# Nanobody substitutions against a Sphingomonas DUF4174 protein

The target was a DUF4174 domain-containing protein from Sphingomonas, possibly a single domain of it.

Target sequence: MRGTFTPLRRWLRVIGPLLPLTLAAAVQAQPDSAERRDLDPRLIVIFAPSRSDPNLLRQRALLRQSQRGMAERDVHVIEVVGDTVAGAHDYAAALRQRYAVPRGRFGVVLVGRDGGVKFRSAEAVVPIRIERIIDAMPMRLREMSGR

Starting nanobody, numbered sequentially: QVQLVESGGGLVQAGDSLRLSCAASGRTSSLYIMAWFRQAPGKEREFVAAITLRGGSTYYADSVRGRFTISKDNAKNTVNLRMNSLKSEDTAIYYCAAKALLYVAEPGDEDFYLYWGQGTQVTVSS

Predicted starting complex, target first:
């Protein structure tokens, strides 16, 4: 009866236009020991034409088996299935335009903490490949060194 | 890691209310979703309710919608399940579970819950 959709206004607004204004503090303050700020999460955005799409089902199964590794890397997952969005405030059409995945196609997009697309695939992706990409990023290297 | 401890179970009569609590300890800042599942004797474990810890969005199984309310107290790292209008069919062991991955599609998919409590018995006598 009532599907409570998590409003991601906070997440996408933080990733959206307000992110550059928040980083204005980094422009104003360039201290040797920069203050730690709340970081935007890394995103995996999964696009599928329907709930029965084979790549969607495969991607979900793969994520079940790798959820600890994704969580350790501060990954949040958004699904766009047809016109339905789970995990984000944005409309499906806006997300499809932003990440260039048209309706009717499957796609997976990895978005870094800076909002940039770091990887994309037209098919389900084994999580270890995503983890390797994340682990090579400068910000992740700092996180792994205990900073 | 994370430990989950349920409390508040017991024996009640049909029509009564009961409040379960789940206390999380350990690396609780890594948790994004907490949920309740239940298992009646001889039955498969089933989803009851879930809540996102940051946004407070709630999800309910059809069998409990309108009777049960899940809520959170982030200051105490607890999630509560208020169960009203209890029926004999609600008799089960109730388990608290938590996800570290923020992924709200399919909130009843138990395979996405990394951490589980040991359960608390709720018995509803007719």
């Amino acid at each position: 009866m009532r599907g409570t959709f998590t409003p991601l206004r906070r997440w996408l607004r933080v990733i959206g236009p307000l992110l550059p204004l928040t980083l204005a503090a980094a422009v104003q303050a360039q201290p040797d020991s920069a203050e730690r700020r709340d970081l935007d999460p890394r995103l995996i955005v999964i696009f599928a034409p329907s709930r029965s799409d084979p790549n969607l089902l495969r991607q979900r199964a793969l994520l079940r088996q790798s959820q600890r590794g994704m969580a350790e890397r501060d990954v949040h997952v958004i699904e766009v299935v047809g016109d339905t969005v789970a995990g984000a405030h944005d409309y499906a059409a806006a997300l499809r335009q932003r990440y260039a995945v048209p309706r009717g196609r499957f796609g997976v997009v990895l978005v870094g903490r800076d909002g940039g697309v770091k990887f994309r695939s037209a098919e389900a992706v084994v999580p270890i490949r995503i983890e390797r990409i994340i682990d090579a990023m400068p910000m992740r290297l700092r996180e792994m060194s205990g900073r | 890691q994370v430990q989950l401890v349920e409390s508040g179970g017991g024996l009640v009569q049909a029509g009564d209310s009961l409040r379960l609590s789940c206390a999380a300890s350990g690396r609780t800042s890594s948790l994004y979703i907490m949920a309740w599942f239940r298992q009646a004797p001889g039955k498969e474990r089933e989803f009851v309710a879930a809540i996102t810890l940051r946004g407070g969005s709630t999800y309910y199984a059809d069998s409990v919608r309108g009777r049960f309310t899940i809520s959170k107290d982030n200051a105490k790292n607890t999630v509560n399940l208020r169960m009203n209008s209890l029926k004999s069919e609600d008799t089960a062991i109730y388990y608290c579970a938590a996800k570290a991955l923020l992924y709200v599609a399919e909130p009843g998919d138990e395979d996405f819950y990394l951490y589980w409590g040991q359960g608390t018995q709720v018995t509803v006598s007719s």

All structures and binding effects here were predicted by computation, not measured in a laboratory.

## Step 1: p.Thr58Ile and p.Leu102Arg

Binder Thr58 (CDR2) had no steady contact. Leu102 (CDR3) lay against target His76 and shared a backbone hydrogen bond with Val77. In this model, the substitutions appeared to improve binding, and the variant became the parent.

Arg102 kept those contacts and added a possibly helpful salt bridge to target Asp74, while Ile58 made none. The pose shifted: binder Tyr103 left Leu63 and hydrogen-bonded to Arg60, and binder Tyr32 lost its bond to Asp74.

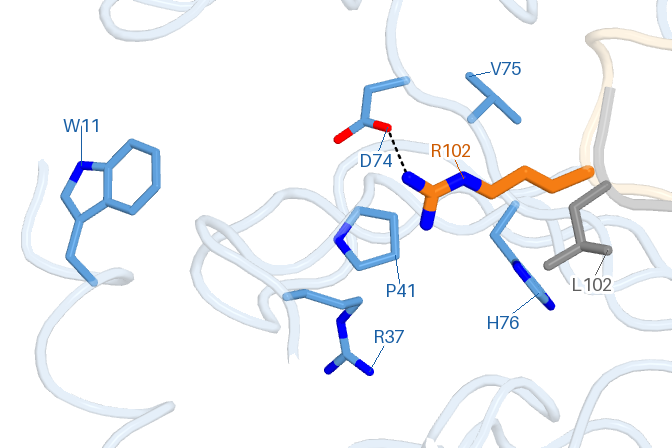
p.Leu102Arg near target Asp74, Val75 and His76, with the old side chain gray, the new one orange and target residues blue. Throughout, dashed lines are the polar contacts of just the one model drawn; the text counts only contacts that most of the models share.

## Step 2: p.Tyr103Glu and p.Tyr115Lys

In CDR3, Tyr103 packed against target Val77 and Glu79 and hydrogen-bonded to Arg60 and Glu79. Tyr115 grazed Arg68. The predicted consequence was greatly weakened binding.

No reliable pose emerged. Each new charge might have been repelled, Glu103 by target Glu79 and Lys115 by Arg68.

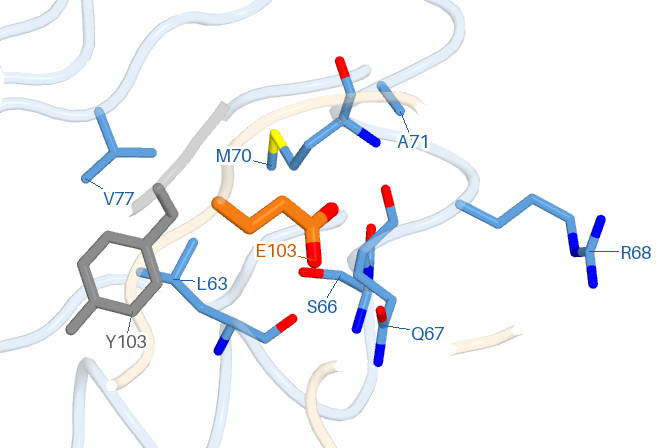
p.Tyr103Glu overlaid on the parent's pose, with target Leu63, Gln67 and Val77.

## Step 3: p.Tyr103Thr and p.Leu114Glu

Binder Tyr103 spanned the target's helix and strand, while Leu114 (CDR3) rested on helical Gln67 and Arg68. The variant was modelled as a large regression from the parent.

Its placement was uncertain. Threonine lacks tyrosine's reach and glutamate is less hydrophobic than leucine, so packing may have suffered at either site.

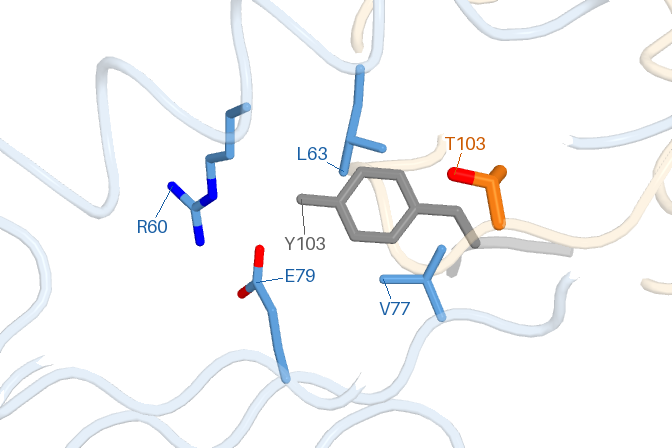
p.Tyr103Thr overlaid on the parent's pose, with target Arg60, Leu63, Val77 and Glu79.

## Step 4: p.Arg54Ile and p.Leu114Asn

Binder Arg54 (CDR2) touched target Glu35, and Leu114 covered Gln67 and Arg68. Predicted recognition of the target was much poorer in this variant.

No dependable complex resulted. Losing either the positive charge near Glu35 or the leucine's nonpolar surface could have been responsible.

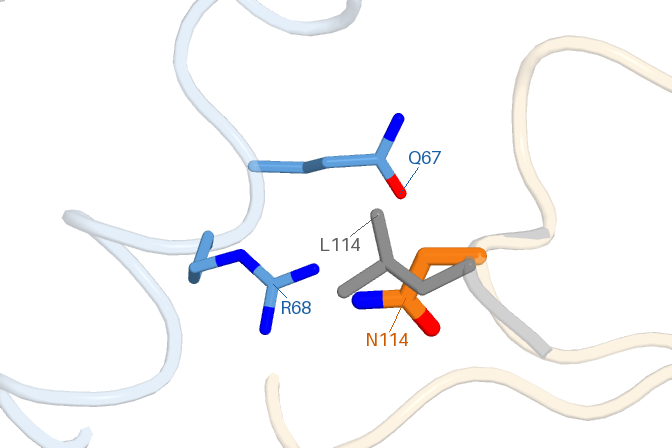
p.Leu114Asn overlaid on the parent's pose, with target Gln67 and Arg68.

## Step 5: p.Arg54His and p.Ala105His

Binder Arg54 met target Glu35, and Ala105 (CDR3) sat against Glu79. The substitutions appeared to leave the modelled nanobody worse at binding.

His54 had no steady partner, while His105 packed against and hydrogen-bonded to target Arg60. In the shifted pose, binder Tyr103 lost its Arg60 bond and took over Leu63 from binder Phe112. The larger side chain at 105 may have displaced the loop.

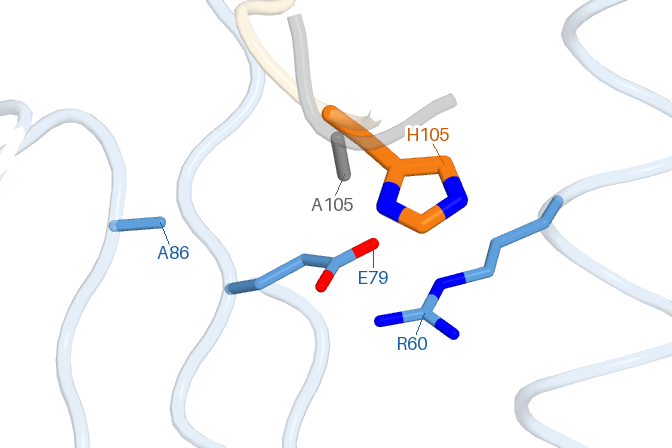
p.Ala105His with target Arg60, Glu79 and Ala86.

## Step 6: p.Tyr103Ile and p.Phe112Asp

Binder Tyr103 lay over target Val77 and Glu79, and Phe112 (CDR3) over helical Leu63, Arg64 and Gln67. The computed consequence was far weaker binding.

The pose was unresolved. Removing both rings probably stripped cover from the hydrophobic patch around Leu63 and Val77.

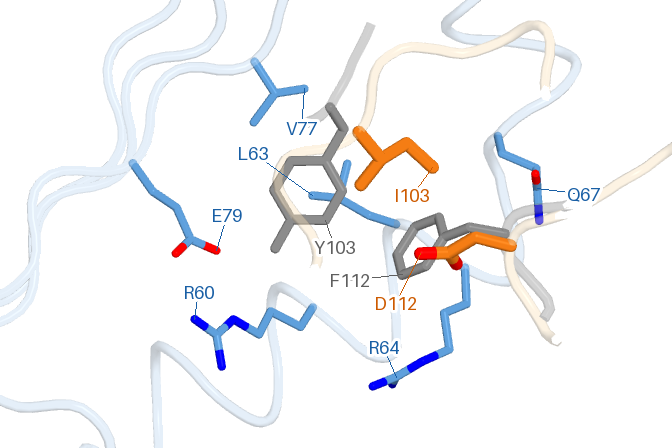
p.Tyr103Ile and p.Phe112Asp overlaid on the parent's pose, with target Arg60, Leu63, Arg64, Gln67, Val77 and Glu79.

## Step 7: p.Arg54Asp and p.Tyr103Asp

Binder Arg54 and Tyr103 each contacted a target glutamate, Glu35 and Glu79 respectively. Against the parent, the prediction was a steep regression.

Asp54 made no steady contact, and Asp103 held only Val77. As the pose moved, binder Val104 reached Glu79, but Phe112 left Leu63, and the salt bridges from binder Arg102 to Asp74 and binder Asp109 to Arg64 broke. Short acidic side chains likely suited these sites poorly.

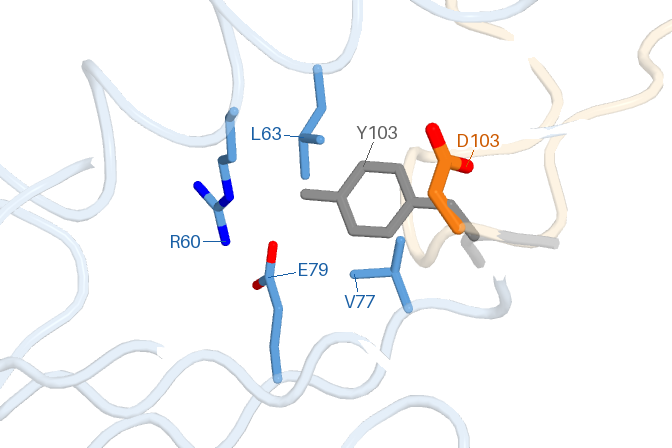
p.Tyr103Asp with target Arg60, Leu63, Val77 and Glu79.

## Step 8: p.Leu101Gln and p.Arg102His

Binder Leu101 (CDR3) nestled against target Met70 and Val77, while Arg102 engaged Asp74, His76 and the Val77 backbone. Recognition was predicted to be far poorer.

The variant could not be placed confidently. Polar glutamine plausibly mismatched its hydrophobic neighbors, although histidine may have contributed.

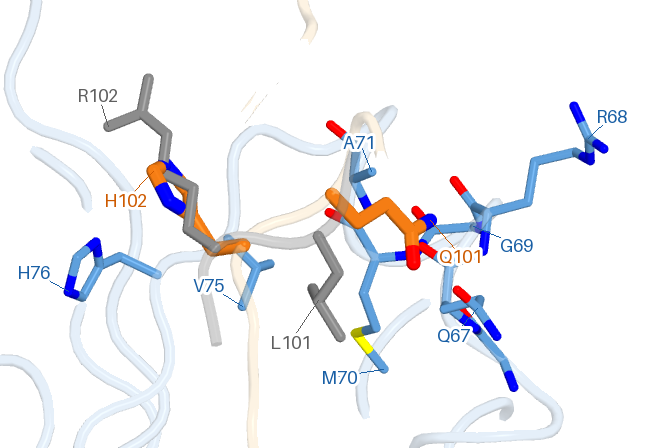
p.Leu101Gln and p.Arg102His overlaid on the parent's pose, with target Gln67, Met70, Val75 and His76.

## Step 9: p.Gly56Asn and p.Ala100Gly

Binder Gly56 (CDR2) had no steady contact, and Ala100 (CDR3) brushed target Ala71. In the model, binding appeared about the same, and the parent was retained.

Asn56 found no partner and Gly100 still skimmed Ala71, suggesting that neither original residue had contributed much.

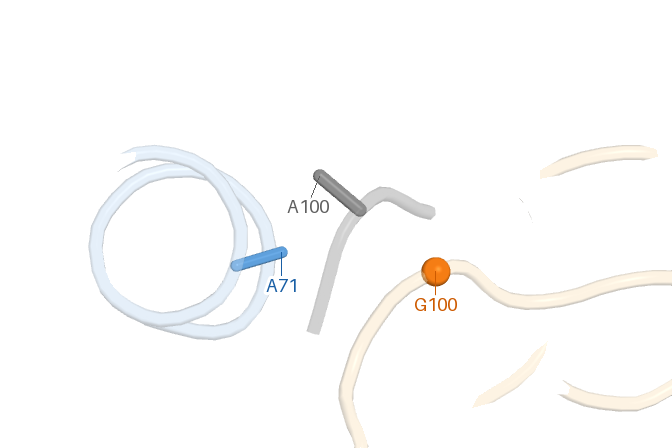
p.Ala100Gly with target Ala71.

## Step 10: p.Tyr103Leu and p.Tyr115Gln

Binder Tyr103 hydrogen-bonded to target Arg60 and Glu79 and covered Val77, whereas Tyr115 only glanced off Arg68. The expected consequence was severely weakened binding.

No trustworthy pose was found. Leucine offered neither a ring nor a hydroxyl, and position 103, with its greater contact, was the likelier cause.

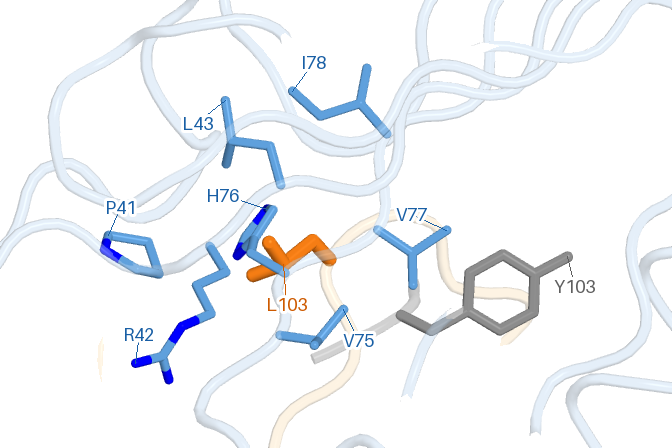
p.Tyr103Leu overlaid on the parent's pose, with target Val75, His76, Val77 and Ile78.

## Step 11: p.Tyr103His and p.Phe112Ile

Binder Tyr103 packed against the target strand at Val77 and Glu79, and Phe112 against the helix at Leu63, Arg64 and Gln67. The computed result fell far below the parent.

The binding mode was indeterminate. Histidine kept a ring and isoleucine stayed hydrophobic, so size and shape probably mattered at one or both positions.

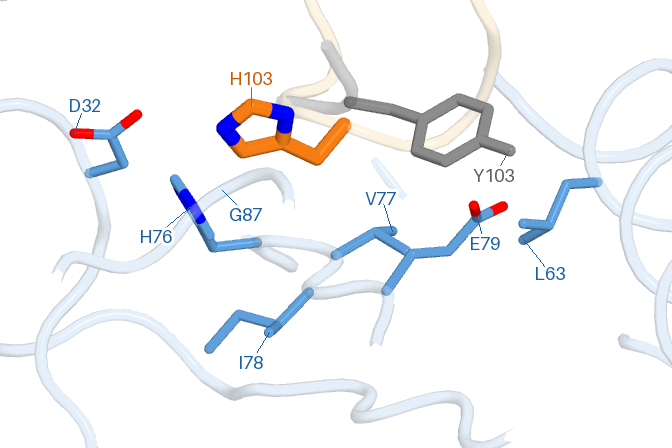
p.Tyr103His overlaid on the parent's pose, with target Leu63, Val77 and Glu79.

## Step 12: p.Tyr32His and p.Ala100Val

Binder Tyr32 (CDR1) lightly touched target Ser33 and His76, and Ala100 lightly touched Ala71. Predicted recognition was better, and this variant became the parent.

His32 only grazed His76, but Val100 packed against Ala71, perhaps filling space that alanine and glycine had left open. The pose shifted, and binder Tyr103 regained Leu63 while losing its Arg60 bond. Binder Arg102 lost its Asp74 salt bridge, so neither polar link seemed essential.

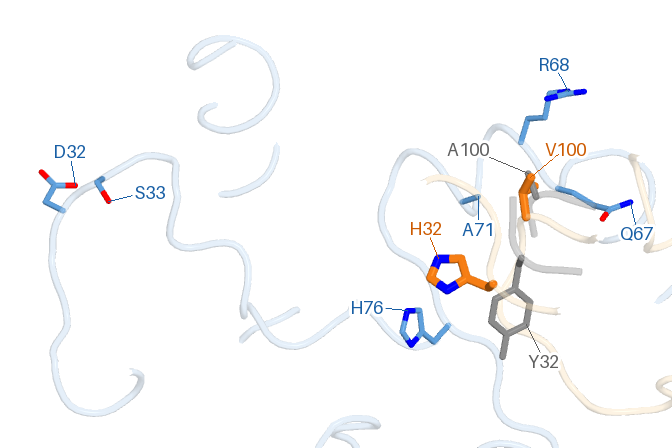
p.Ala100Val and p.Tyr32His with target Ser33, Ala71 and His76.

## Step 13: p.Gly55Arg and p.Asp109Phe

Binder Gly55 (CDR2) had no steady contact, while Asp109 (CDR3) formed a salt bridge with target Arg64. In this model, the substitutions appeared to worsen binding.

Arg55 brushed target His89 and Phe109 brushed Arg60. Binder Arg102 gained a hydrogen bond to His76 as the pose moved. These contacts apparently did not offset losing the salt bridge or the glycine's flexibility.

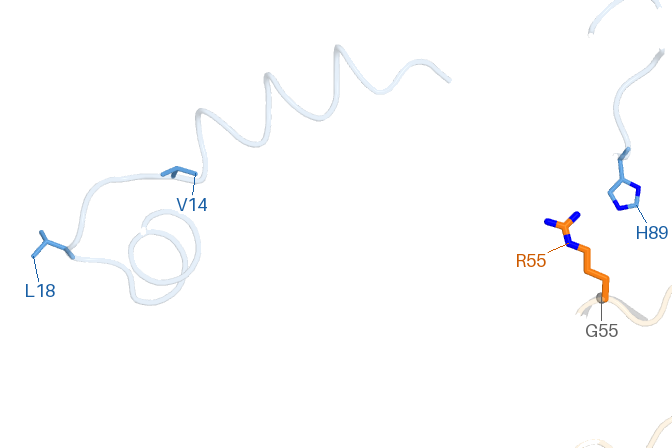
p.Gly55Arg with target Val14, Leu18 and His89.

## Step 14: p.Gly55Val and p.Ala105Arg

Binder Gly55 lacked a steady partner, and Ala105 rested on target Glu79. The predicted consequence was sharply weakened binding.

Val55 made no steady contact. Arg105 formed a salt bridge with Glu79 but pressed against like-charged target Arg60. In the altered pose, binder Glu106 lost its Arg60 salt bridge and binder Val104 left Ala86. As with histidine, bulk at 105 may have disturbed the loop, here compounded by repulsion.

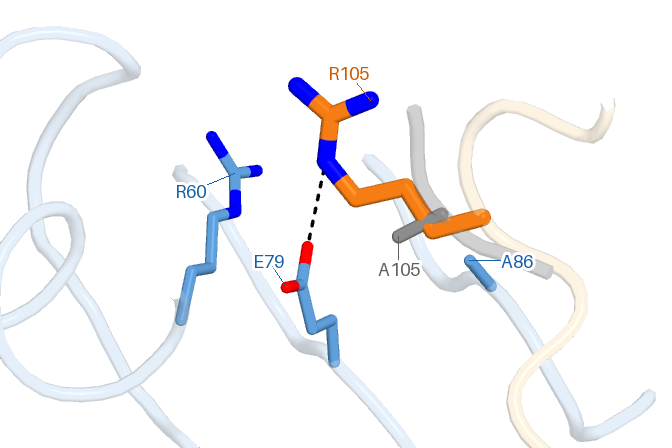
p.Ala105Arg with target Arg60, Glu79 and Ala86.

## Step 15: p.Tyr103Asp and p.Phe112Ile

Binder Tyr103 covered target Leu63, Val77 and Glu79, hydrogen-bonding to the last. Phe112 lay along Leu63, Arg64 and Gln67. The variant was predicted to be a major regression from the parent.

No credible pose remained. Both smaller residues likely packed less well, and Asp103 may also have repelled Glu79.

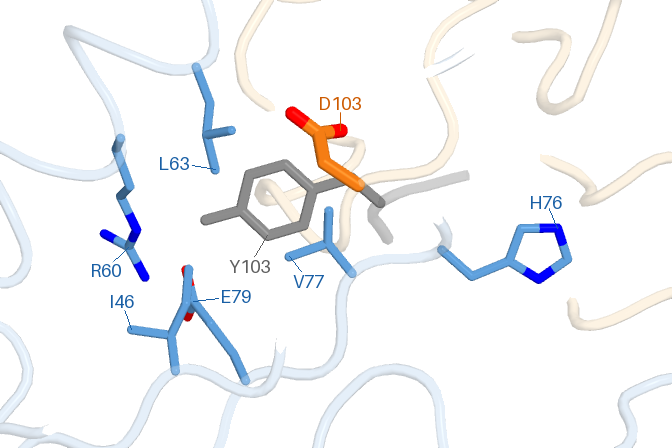
p.Tyr103Asp overlaid on the parent's pose, with target Arg60, Leu63, Val77 and Glu79.

## What the predictions favored

The best design came from step 12 and carried p.Tyr32His, p.Thr58Ile, p.Ala100Val and p.Leu102Arg. It had a confidently modelled interface and was predicted to bind far better than the starting nanobody.

Final sequence: QVQLVESGGGLVQAGDSLRLSCAASGRTSSLHIMAWFRQAPGKEREFVAAITLRGGSIYYADSVRGRFTISKDNAKNTVNLRMNSLKSEDTAIYYCAAKVLRYVAEPGDEDFYLYWGQGTQVTVSS

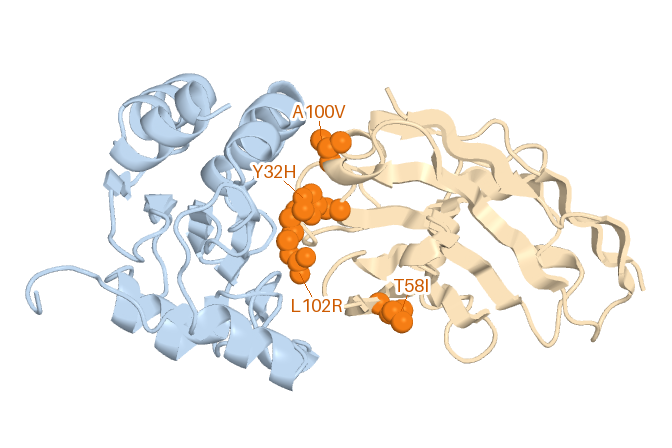
The final complex, with the target pale blue, the binder pale orange and side chains differing from the start as orange spheres.

CDR3 carried the interface. Because substitutions came in pairs, individual preferences remained inferences. The predictions favored binder Tyr103 and Phe112 as large aromatics around target Leu63, with tyrosine also bonding to Glu79. They favored nonpolar packing by Val100 on target Ala71, Leu101 on Met70 and Val77, Val104 on Ala86, and Leu114 on Gln67 and Arg68. Binder Arg102 lay on His76 and paired its backbone with Val77.

The target's basic helix suited acidic partners, binder Glu106 for Arg60 and Asp109 for Arg64. Binder Asp111 and Tyr115 added hydrogen bonds to Gln67 and Arg68.

The predictions disfavored smaller residues at binder positions 103 and 112, polar ones at 101 and 114, bulky ones at 105, and loss of the acid at 109. Variants replacing Arg54 or Gly55 also fared worse, though always alongside a CDR3 change.